Biochemist: The target is a homeobox-domain-containing protein from Conidiobolus coronatus: MNGRLRSRSQSKSFLPRRKRVTTKQLQVLNEQFKKNPFPSIEQRSKLSDILDISAKSIQIWFQNKRQTIRNNY

The starting binder is a nanobody: QVQLVESGGGLVQAGGSLRLSCAASGISFDFYNIAWYRQDPGKQRALVARITKKDSANYDDSVKGRFTISRDNAKNTVHLQMNSLKPEDTAVYYCNARLRGLDNQYWGQGTQVTVSS

The two are predicted to dock like this:
């Protein structure tokens, strides 16, 4: 009987847990998008402080939202 | 979509009390500064009381010591306790919700408060 020699490698998850936008935060972002899909740097900074989400993440959220709408038309 | 609904207005004798409520749907008050405004005929709405998202409260001088604003984020409501009412407090009272420094704001329909002497 042939012996089985297996190297078991266990990959650690390299994907960090992302902080999810909560339903309450999403309501605010969607309402702001309806008013202005292109927020200024100052507007993103204020949203960051209000929602406790980084200004970078807010910028990316708006970019992705605009892209989603563009792809659906 | 977003709706603010005021309640608790009515007719009351001078020296009496009313408790106004503002309930929201379509937004969470957690992120908003909430205020009560009043409107007299032919005038712009005037600030009566304001509570920040951090529960810091401010009042117009004419109501200090008589009115108390409070919020209940779990029930998505804000209240104005109105004590020692005077005929001069007669007005339509409006709830307002605003994101600080942004143009997003919402108004309720208003509730009439009438104080008879």
């Amino acid at each position: 009987m042939n012996g089985r020699l297996r190297s078991r490698s266990q990959s650690k998850s390299f994907l960090p847990r992302r902080k999810r936008v909560t339903t309450k935060q999403l309501q605010v972002l969607n309402e702001q998008f309806k008013k202005n899909p292109f927020p200024s740097i100052e507007q993103r900074s204020k949203l960051s402080d209000i929602l406790d989400i980084s200004a970078k993440s807010i910028q990316i959220w708006f970019q992705n939202k605009r892209q989603t709408i563009r792809n659906n038309y | 979509q977003v709706q603010l609904v005021e309640s608790g207005g009515g007719l009351v004798q001078a020296g009496g009390s009313l408790r106004l409520s503002c309930a929201a749907s379509g937004i969470s008050f957690d992120f908003y500064n909430i205020a009560w405004y009043r409107q007299d005929p032919g005038k712009q709405r005037a600030l009566v009381a304001r509570i920040t998202k951090k529960d810091s409260a401010n009042y117009d001088d004419s109501v200090k010591g008589r009115f108390t604003i409070s919020r209940d984020n779990a029930k998505n409501t804000v209240h104005l306790q109105m004590n020692s009412l005077k005929p001069e407090d007669t007005a339509v009272y409006y709830c307002n919700a605003r994101l600080r420094g942004l143009d997003n704001q919402y108004w309720g329909q208003g509730t009439q408060v009438t104080v008879s002497s």

With residues numbered sequentially along each chain, how does it sit?

Structural biologist: All structures and binding effects here are predictions from modelled interfaces, not measurements. The nanobody lies against the target's helices. In CDR1, Phe31 contacts target Lys24, Gln25, Val28, Ile50 and Leu51, while Ser28 and Asp30 meet target Lys24. In CDR2, Lys53 hydrogen-bonds to the backbone of target Ile50. In CDR3, Leu99 and Leu102 make nonpolar contacts, while Gly101, Asn104 and Tyr106 hydrogen-bond to target Lys46, Gln32 and Glu31, respectively.

Biochemist: Would you expect Gly101→Pro in CDR3 to help the binder engage the target?

Structural biologist: No, it should hinder engagement severely. The glycine's backbone hydrogen-bonds to target Lys46, whereas the mutant cannot be placed reliably. Proline may forbid a backbone shape this loop needs.

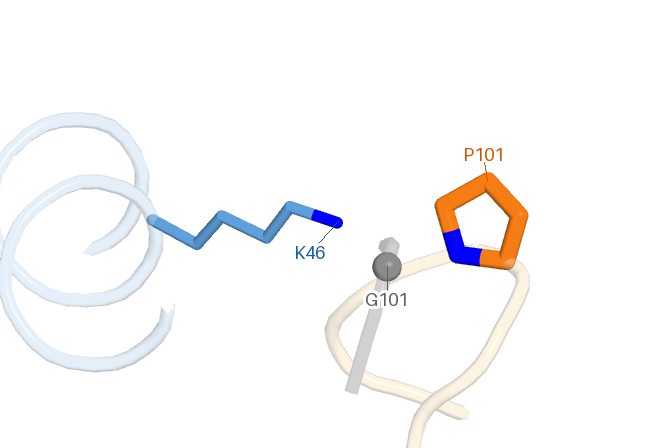
Gly101→Pro overlaid on the earlier pose near target Lys46, with the old side chain gray, the new one orange and target residues blue. Here and below, any dashes link polar atoms that lie close in one sampled model; the description keeps to bonds found in a majority of the models.

Biochemist: Briefly, what is the expected effect of Phe31→Met in CDR1?

Structural biologist: It is expected to diminish binding. The ring lies among target Val28, Ile50, Leu51, Lys24 and Gln25, and with methionine the pose is uncertain. A flexible chain probably fills that space less well.

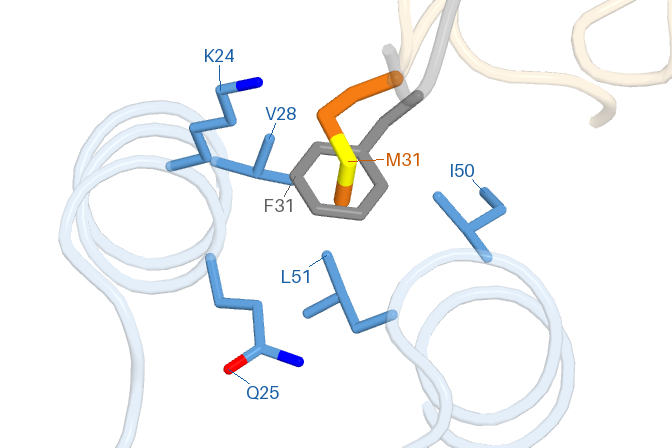
Phe31→Met with target Lys24, Gln25, Val28, Ile50 and Leu51.

Biochemist: Evaluate Ser28→Ala in CDR1: better binder, worse or equivalent?

Structural biologist: A better binder, by prediction, and it becomes the working design. Both side chains rest against target Lys24, so the hydroxyl seems dispensable. Binder Tyr32 gains a hydrogen bond to target Glu31, and the binder's Gly26 backbone gains one to target Gln27, although Gly101 loses its bond. The benefit may come from the loop settling differently.

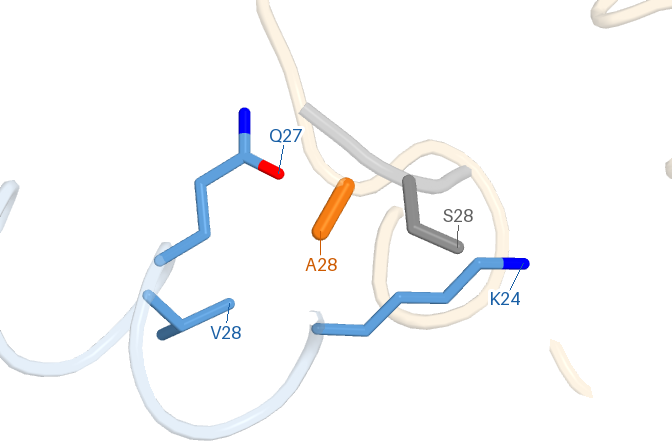
Ser28→Ala with target Lys24, Gln27 and Val28.

Biochemist: If the working design carried Tyr32→Lys in CDR1 and Asp103→Gly in CDR3, would binding get stronger?

Structural biologist: No, it is predicted to weaken greatly. Tyr32 hydrogen-bonds to target Glu31, while Asp103 only grazes target Lys35. The mutant has no dependable pose, and this pair alone cannot show which replacement is responsible.

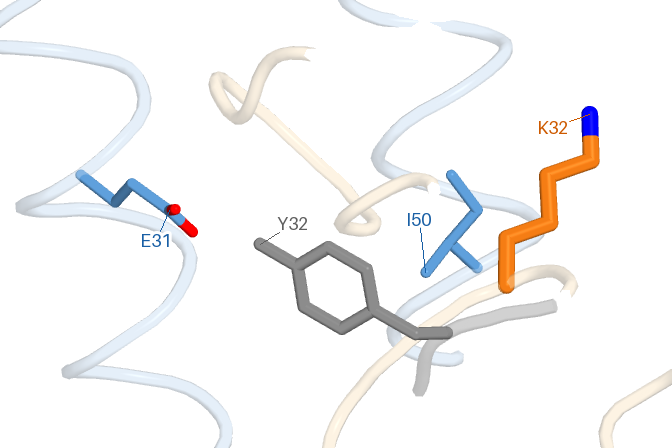
Tyr32→Lys overlaid on the earlier pose, with target Glu31 and Ile50.

Biochemist: Would you expect Phe31→Trp with Leu99→Val to help?

Structural biologist: No, they should hinder engagement badly. Phe31 occupies its largely nonpolar patch and Leu99, in CDR3, leans on target Ile50, but the mutant's placement is unresolved. Tryptophan may be too bulky, valine too short, or both.

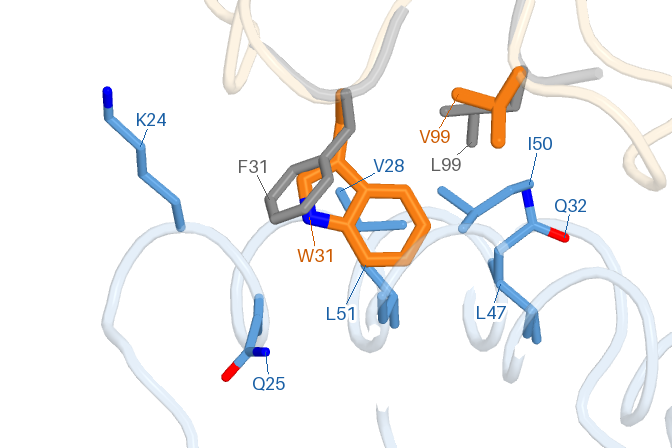
Phe31→Trp and Leu99→Val overlaid on the earlier pose, with target residues including Val28, Leu47, Ile50 and Leu51.

Biochemist: What should Leu102→Phe with Tyr106→Trp, both in CDR3, do to binding?

Structural biologist: They are expected to diminish it. Leu102 nestles against target Gln43, Lys46 and Leu47, and Tyr106 hydrogen-bonds to target Glu31. The mutant's pose is doubtful. Both side chains grow and the tyrosine hydroxyl disappears, so crowding or a lost bond could be responsible.

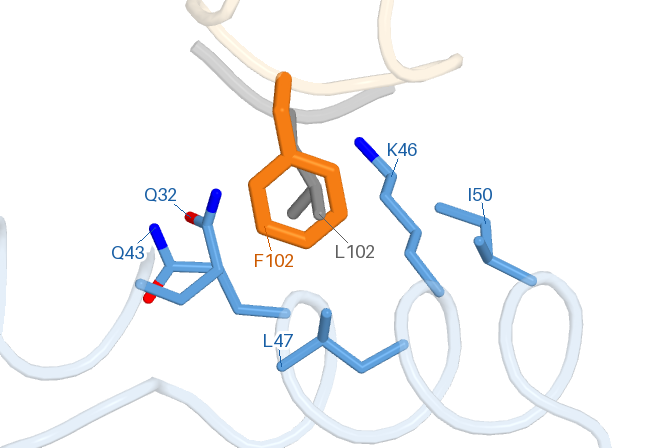
Leu102→Phe with target Gln32, Gln43, Lys46, Leu47 and Ile50.

Biochemist: How does Phe31→Leu compare: better, worse or equivalent?

Structural biologist: A much worse binder in the model. No trustworthy pose takes the place of the ring's contacts around target Val28, Ile50 and Leu51. Leucine, like methionine, is hydrophobic, which suggests that the ring's size and flat shape matter too.

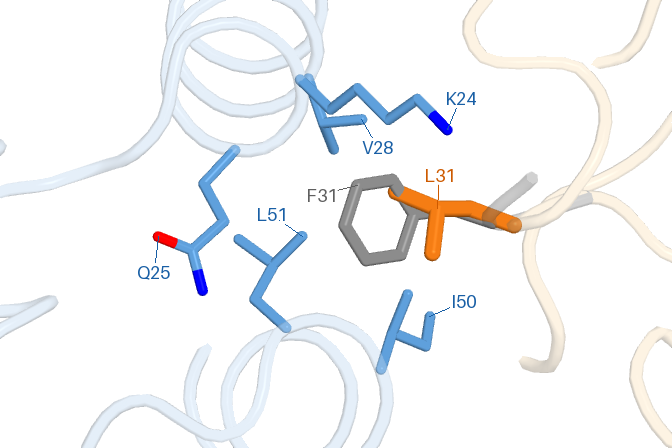
Phe31→Leu with target Lys24, Gln25, Val28, Ile50 and Leu51.

Biochemist: With Asn104→Thr in CDR3, would binding get stronger?

Structural biologist: Yes, it is predicted to get much stronger, and this becomes the working design. Both residues hydrogen-bond to target Gln32 and lie against target Lys35, so the contacts don't explain the gain. Threonine's branched side chain might steady the loop.

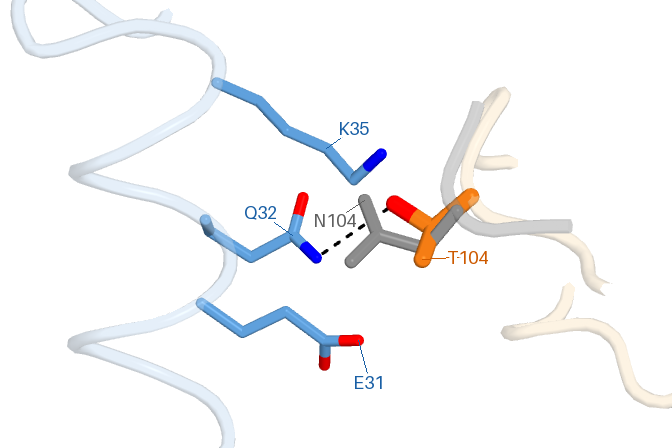
Asn104→Thr with target Glu31, Gln32 and Lys35.

Biochemist: Should Gly26→Arg in CDR1 help engagement?

Structural biologist: No, it should hinder it greatly. The glycine's backbone hydrogen-bonds to target Gln27, which arginine merely brushes. Binder Ala28 also loses contact with that glutamine, and binder Tyr32 loses its bond to target Glu31. Glycine's conformational freedom may let the whole loop seat itself.

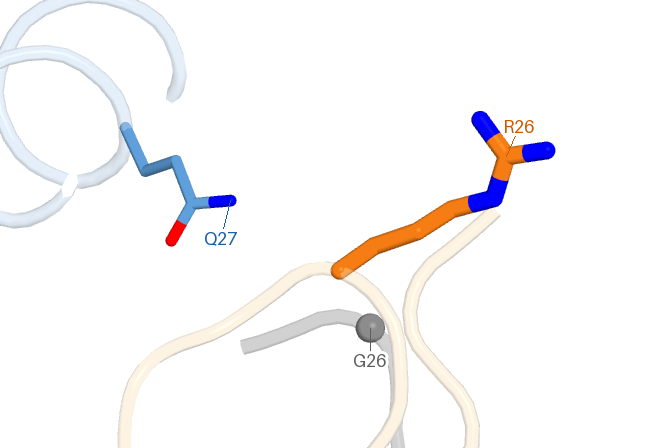
Gly26→Arg with target Gln27.

Biochemist: In short, what do you expect from Tyr106→Leu?

Structural biologist: Sharply diminished binding is expected. Tyrosine hydrogen-bonds to target Glu31, while leucine has no donor in its side chain and hardly reaches it. Binder Thr104 also loses contact with target Lys35. The acid seems to favor a long side chain tipped with a hydroxyl.

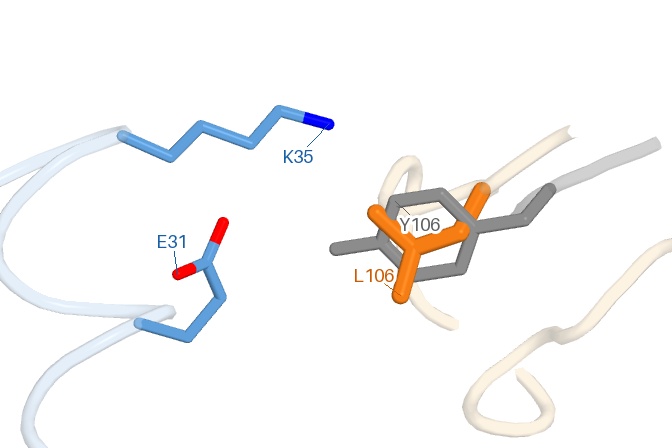
Tyr106→Leu with target Glu31 and Lys35.

Biochemist: Is Tyr32→Glu better, worse or equivalent?

Structural biologist: Far worse, as predicted. Tyrosine hydrogen-bonds to target Glu31, and the mutant finds no convincing placement. Losing the ring and its hydroxyl may be enough, and putting one acid near another could add repulsion.

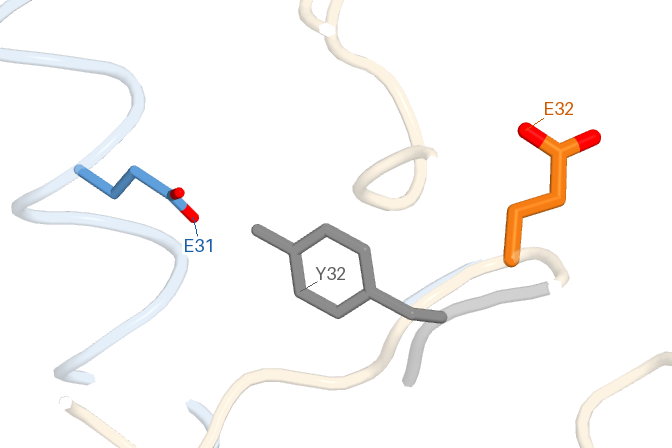
Tyr32→Glu overlaid on the earlier pose, with target Glu31.

Biochemist: If the binder carried Ile27→Val in CDR1, would it bind more tightly?

Structural biologist: No, the prediction is weaker binding. Isoleucine skims target Gln27 and Glu31, and valine only the former. Binder Ala28 trades its packing against target Gln27 for a backbone hydrogen bond, and binder Tyr32 loses its bond to target Glu31. Ile27 may therefore help position its neighbours.

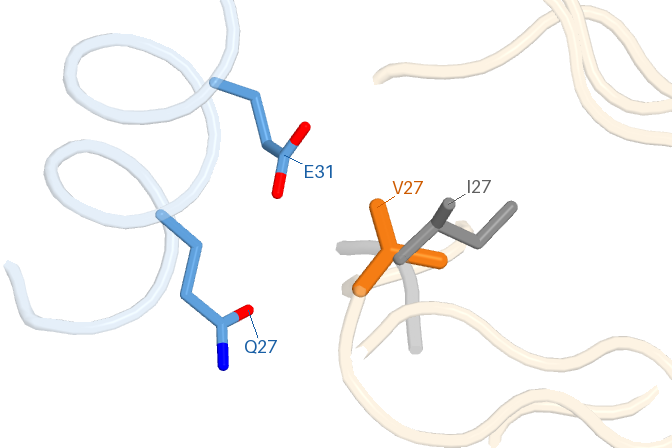
Ile27→Val with target Gln27 and Glu31.

Biochemist: Would you expect Asp30→Glu in CDR1 with Arg100→Pro in CDR3 to help?

Structural biologist: Yes, they should help, and both enter the working design. Asp30's salt bridge to target Lys24 gives way to a glancing contact. Arg100 only grazes target Lys46 and Ile50, whereas proline sits against Ile50, and binder Leu99 gains contact with target Gln32. Improved packing may outweigh the lost bridge, though neither replacement can be credited alone.

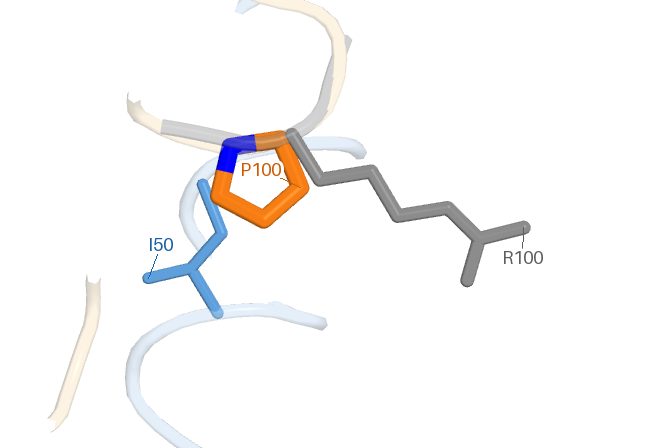
Arg100→Pro with target Ile50.

Biochemist: What is the expected effect of Phe31→Glu with Tyr106→Asp?

Structural biologist: They are expected to diminish binding drastically. Phe31 covers its nonpolar patch, and Tyr106 both touches and hydrogen-bonds to target Glu31. The mutant cannot be positioned with confidence. One replacement brings a charge to hydrophobic surface and the other brings like charges together, so either could be costly.

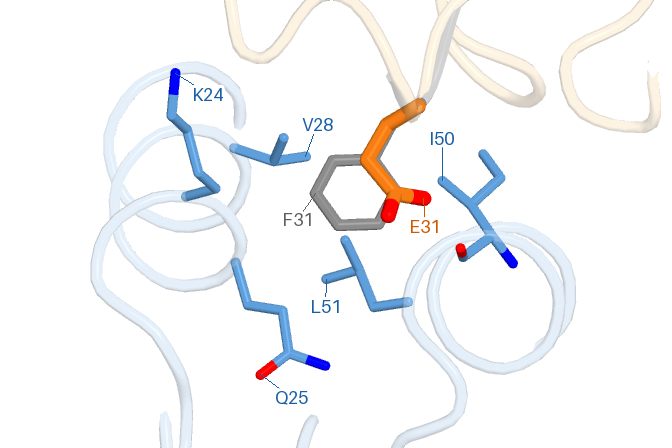
Phe31→Glu overlaid on the earlier pose, with target Lys24, Gln25, Val28, Ile50 and Leu51.

Biochemist: Evaluate Leu102→Gln against the working design.

Structural biologist: A far worse binder, by prediction. Leucine now contacts target Gln43, Lys46, Leu47 and Ile50. Glutamine keeps Leu47, reaches target Gln32 and hydrogen-bonds to the backbone of Gln43, but leaves Lys46 and Ile50. Binder Glu30 even gains a salt bridge to target Lys24. These polar gains apparently cannot replace leucine's snug fit.

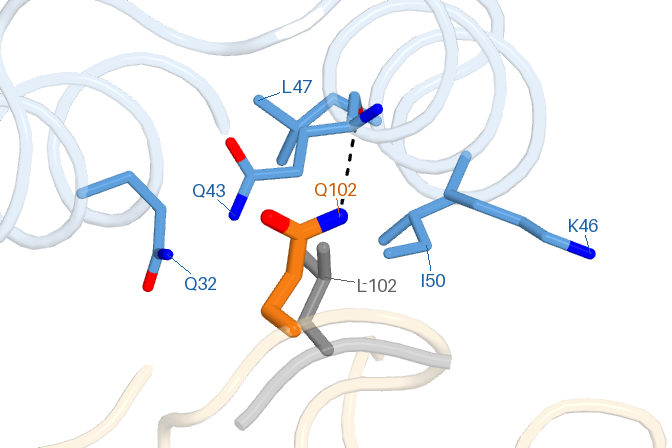
Leu102→Gln with target Gln32, Gln43, Lys46, Leu47 and Ile50.

Biochemist: Would binding get stronger with Tyr32→Lys on its own?

Structural biologist: No, it is predicted to weaken greatly. Tyrosine's bond to target Glu31 gives way to an uncertain pose, although lysine could in principle pair with that acid. Since both charges fare poorly here, the ring and the placement of its hydroxyl probably matter more than charge.

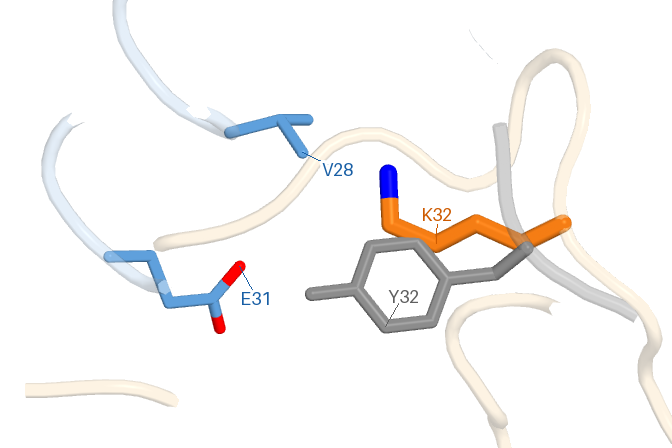
Tyr32→Lys overlaid on the earlier pose, with target Val28 and Glu31.

Biochemist: Would Ala28→Arg with Leu102→Val help engagement?

Structural biologist: No, they should hinder it severely. Ala28 fits against target Lys24 and Gln27, and Leu102 against the patch around target Leu47, but the mutant has no reliable placement. Arginine could crowd or repel Lys24, and valine could fall short; their effects cannot be separated.

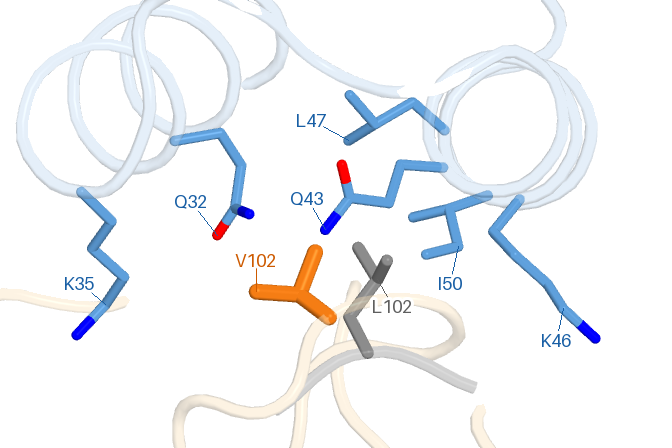
Leu102→Val overlaid on the earlier pose, with target residues including Gln43, Lys46, Leu47 and Ile50.

Biochemist: What do you expect from Asn33→Thr in CDR1 with Leu102→Ile?

Structural biologist: They are expected to diminish binding. Neither residue at binder position 33 keeps steady contact with the target. Isoleucine retains target Lys46, Leu47 and Ile50 but loses Gln43. Binder Leu99 and Tyr106 lose their packing against target Gln32 and Glu31, respectively, although binder Lys53 gains a backbone bond to target Ile50. Isoleucine's different branching is a plausible cause, but an indirect effect of threonine remains possible.

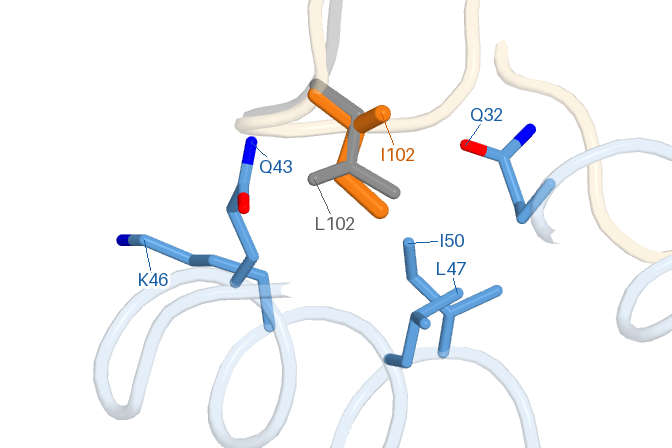
Leu102→Ile with target Gln32, Gln43, Lys46, Leu47 and Ile50.

Biochemist: Which design is best overall?

Structural biologist: The one carrying Ser28→Ala, Asp30→Glu, Arg100→Pro and Asn104→Thr. It is predicted to bind far better than the start, and its interface is modelled with confidence.

Its sequence is: QVQLVESGGGLVQAGGSLRLSCAASGIAFEFYNIAWYRQDPGKQRALVARITKKDSANYDDSVKGRFTISRDNAKNTVHLQMNSLKPEDTAVYYCNARLPGLDTQYWGQGTQVTVSS

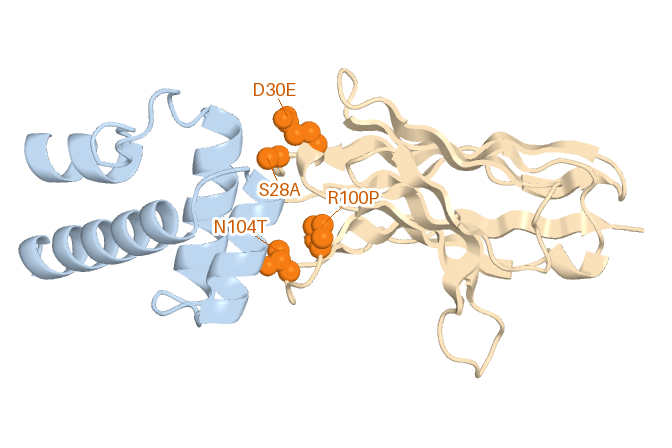
The final complex, with the target pale blue, the binder pale orange and the side chains that differ from the start as orange spheres.

Biochemist: What does this target want from a binder?

Structural biologist: The predictions favor two well-fitted hydrophobic anchors: binder Phe31 among target Val28, Ile50 and Leu51, and binder Leu102 against target Gln43, Lys46, Leu47 and Ile50. Binder Leu99 and Pro100 add cover over Ile50, though the proline's benefit appears only alongside Glu30.

On the polar side, they favor tyrosines at binder positions 32 and 106, both hydrogen-bonding to target Glu31, and threonine at 104, bonding to target Gln32. Binder position 28 does best with a small alanine, while Gly26, Ile27 and Gly101 seem worth keeping for loop shape.

They disfavor resizing or reshaping the anchors, exchanging either tyrosine for a charged or aliphatic residue, and giving up close packing for an extra hydrogen bond or salt bridge.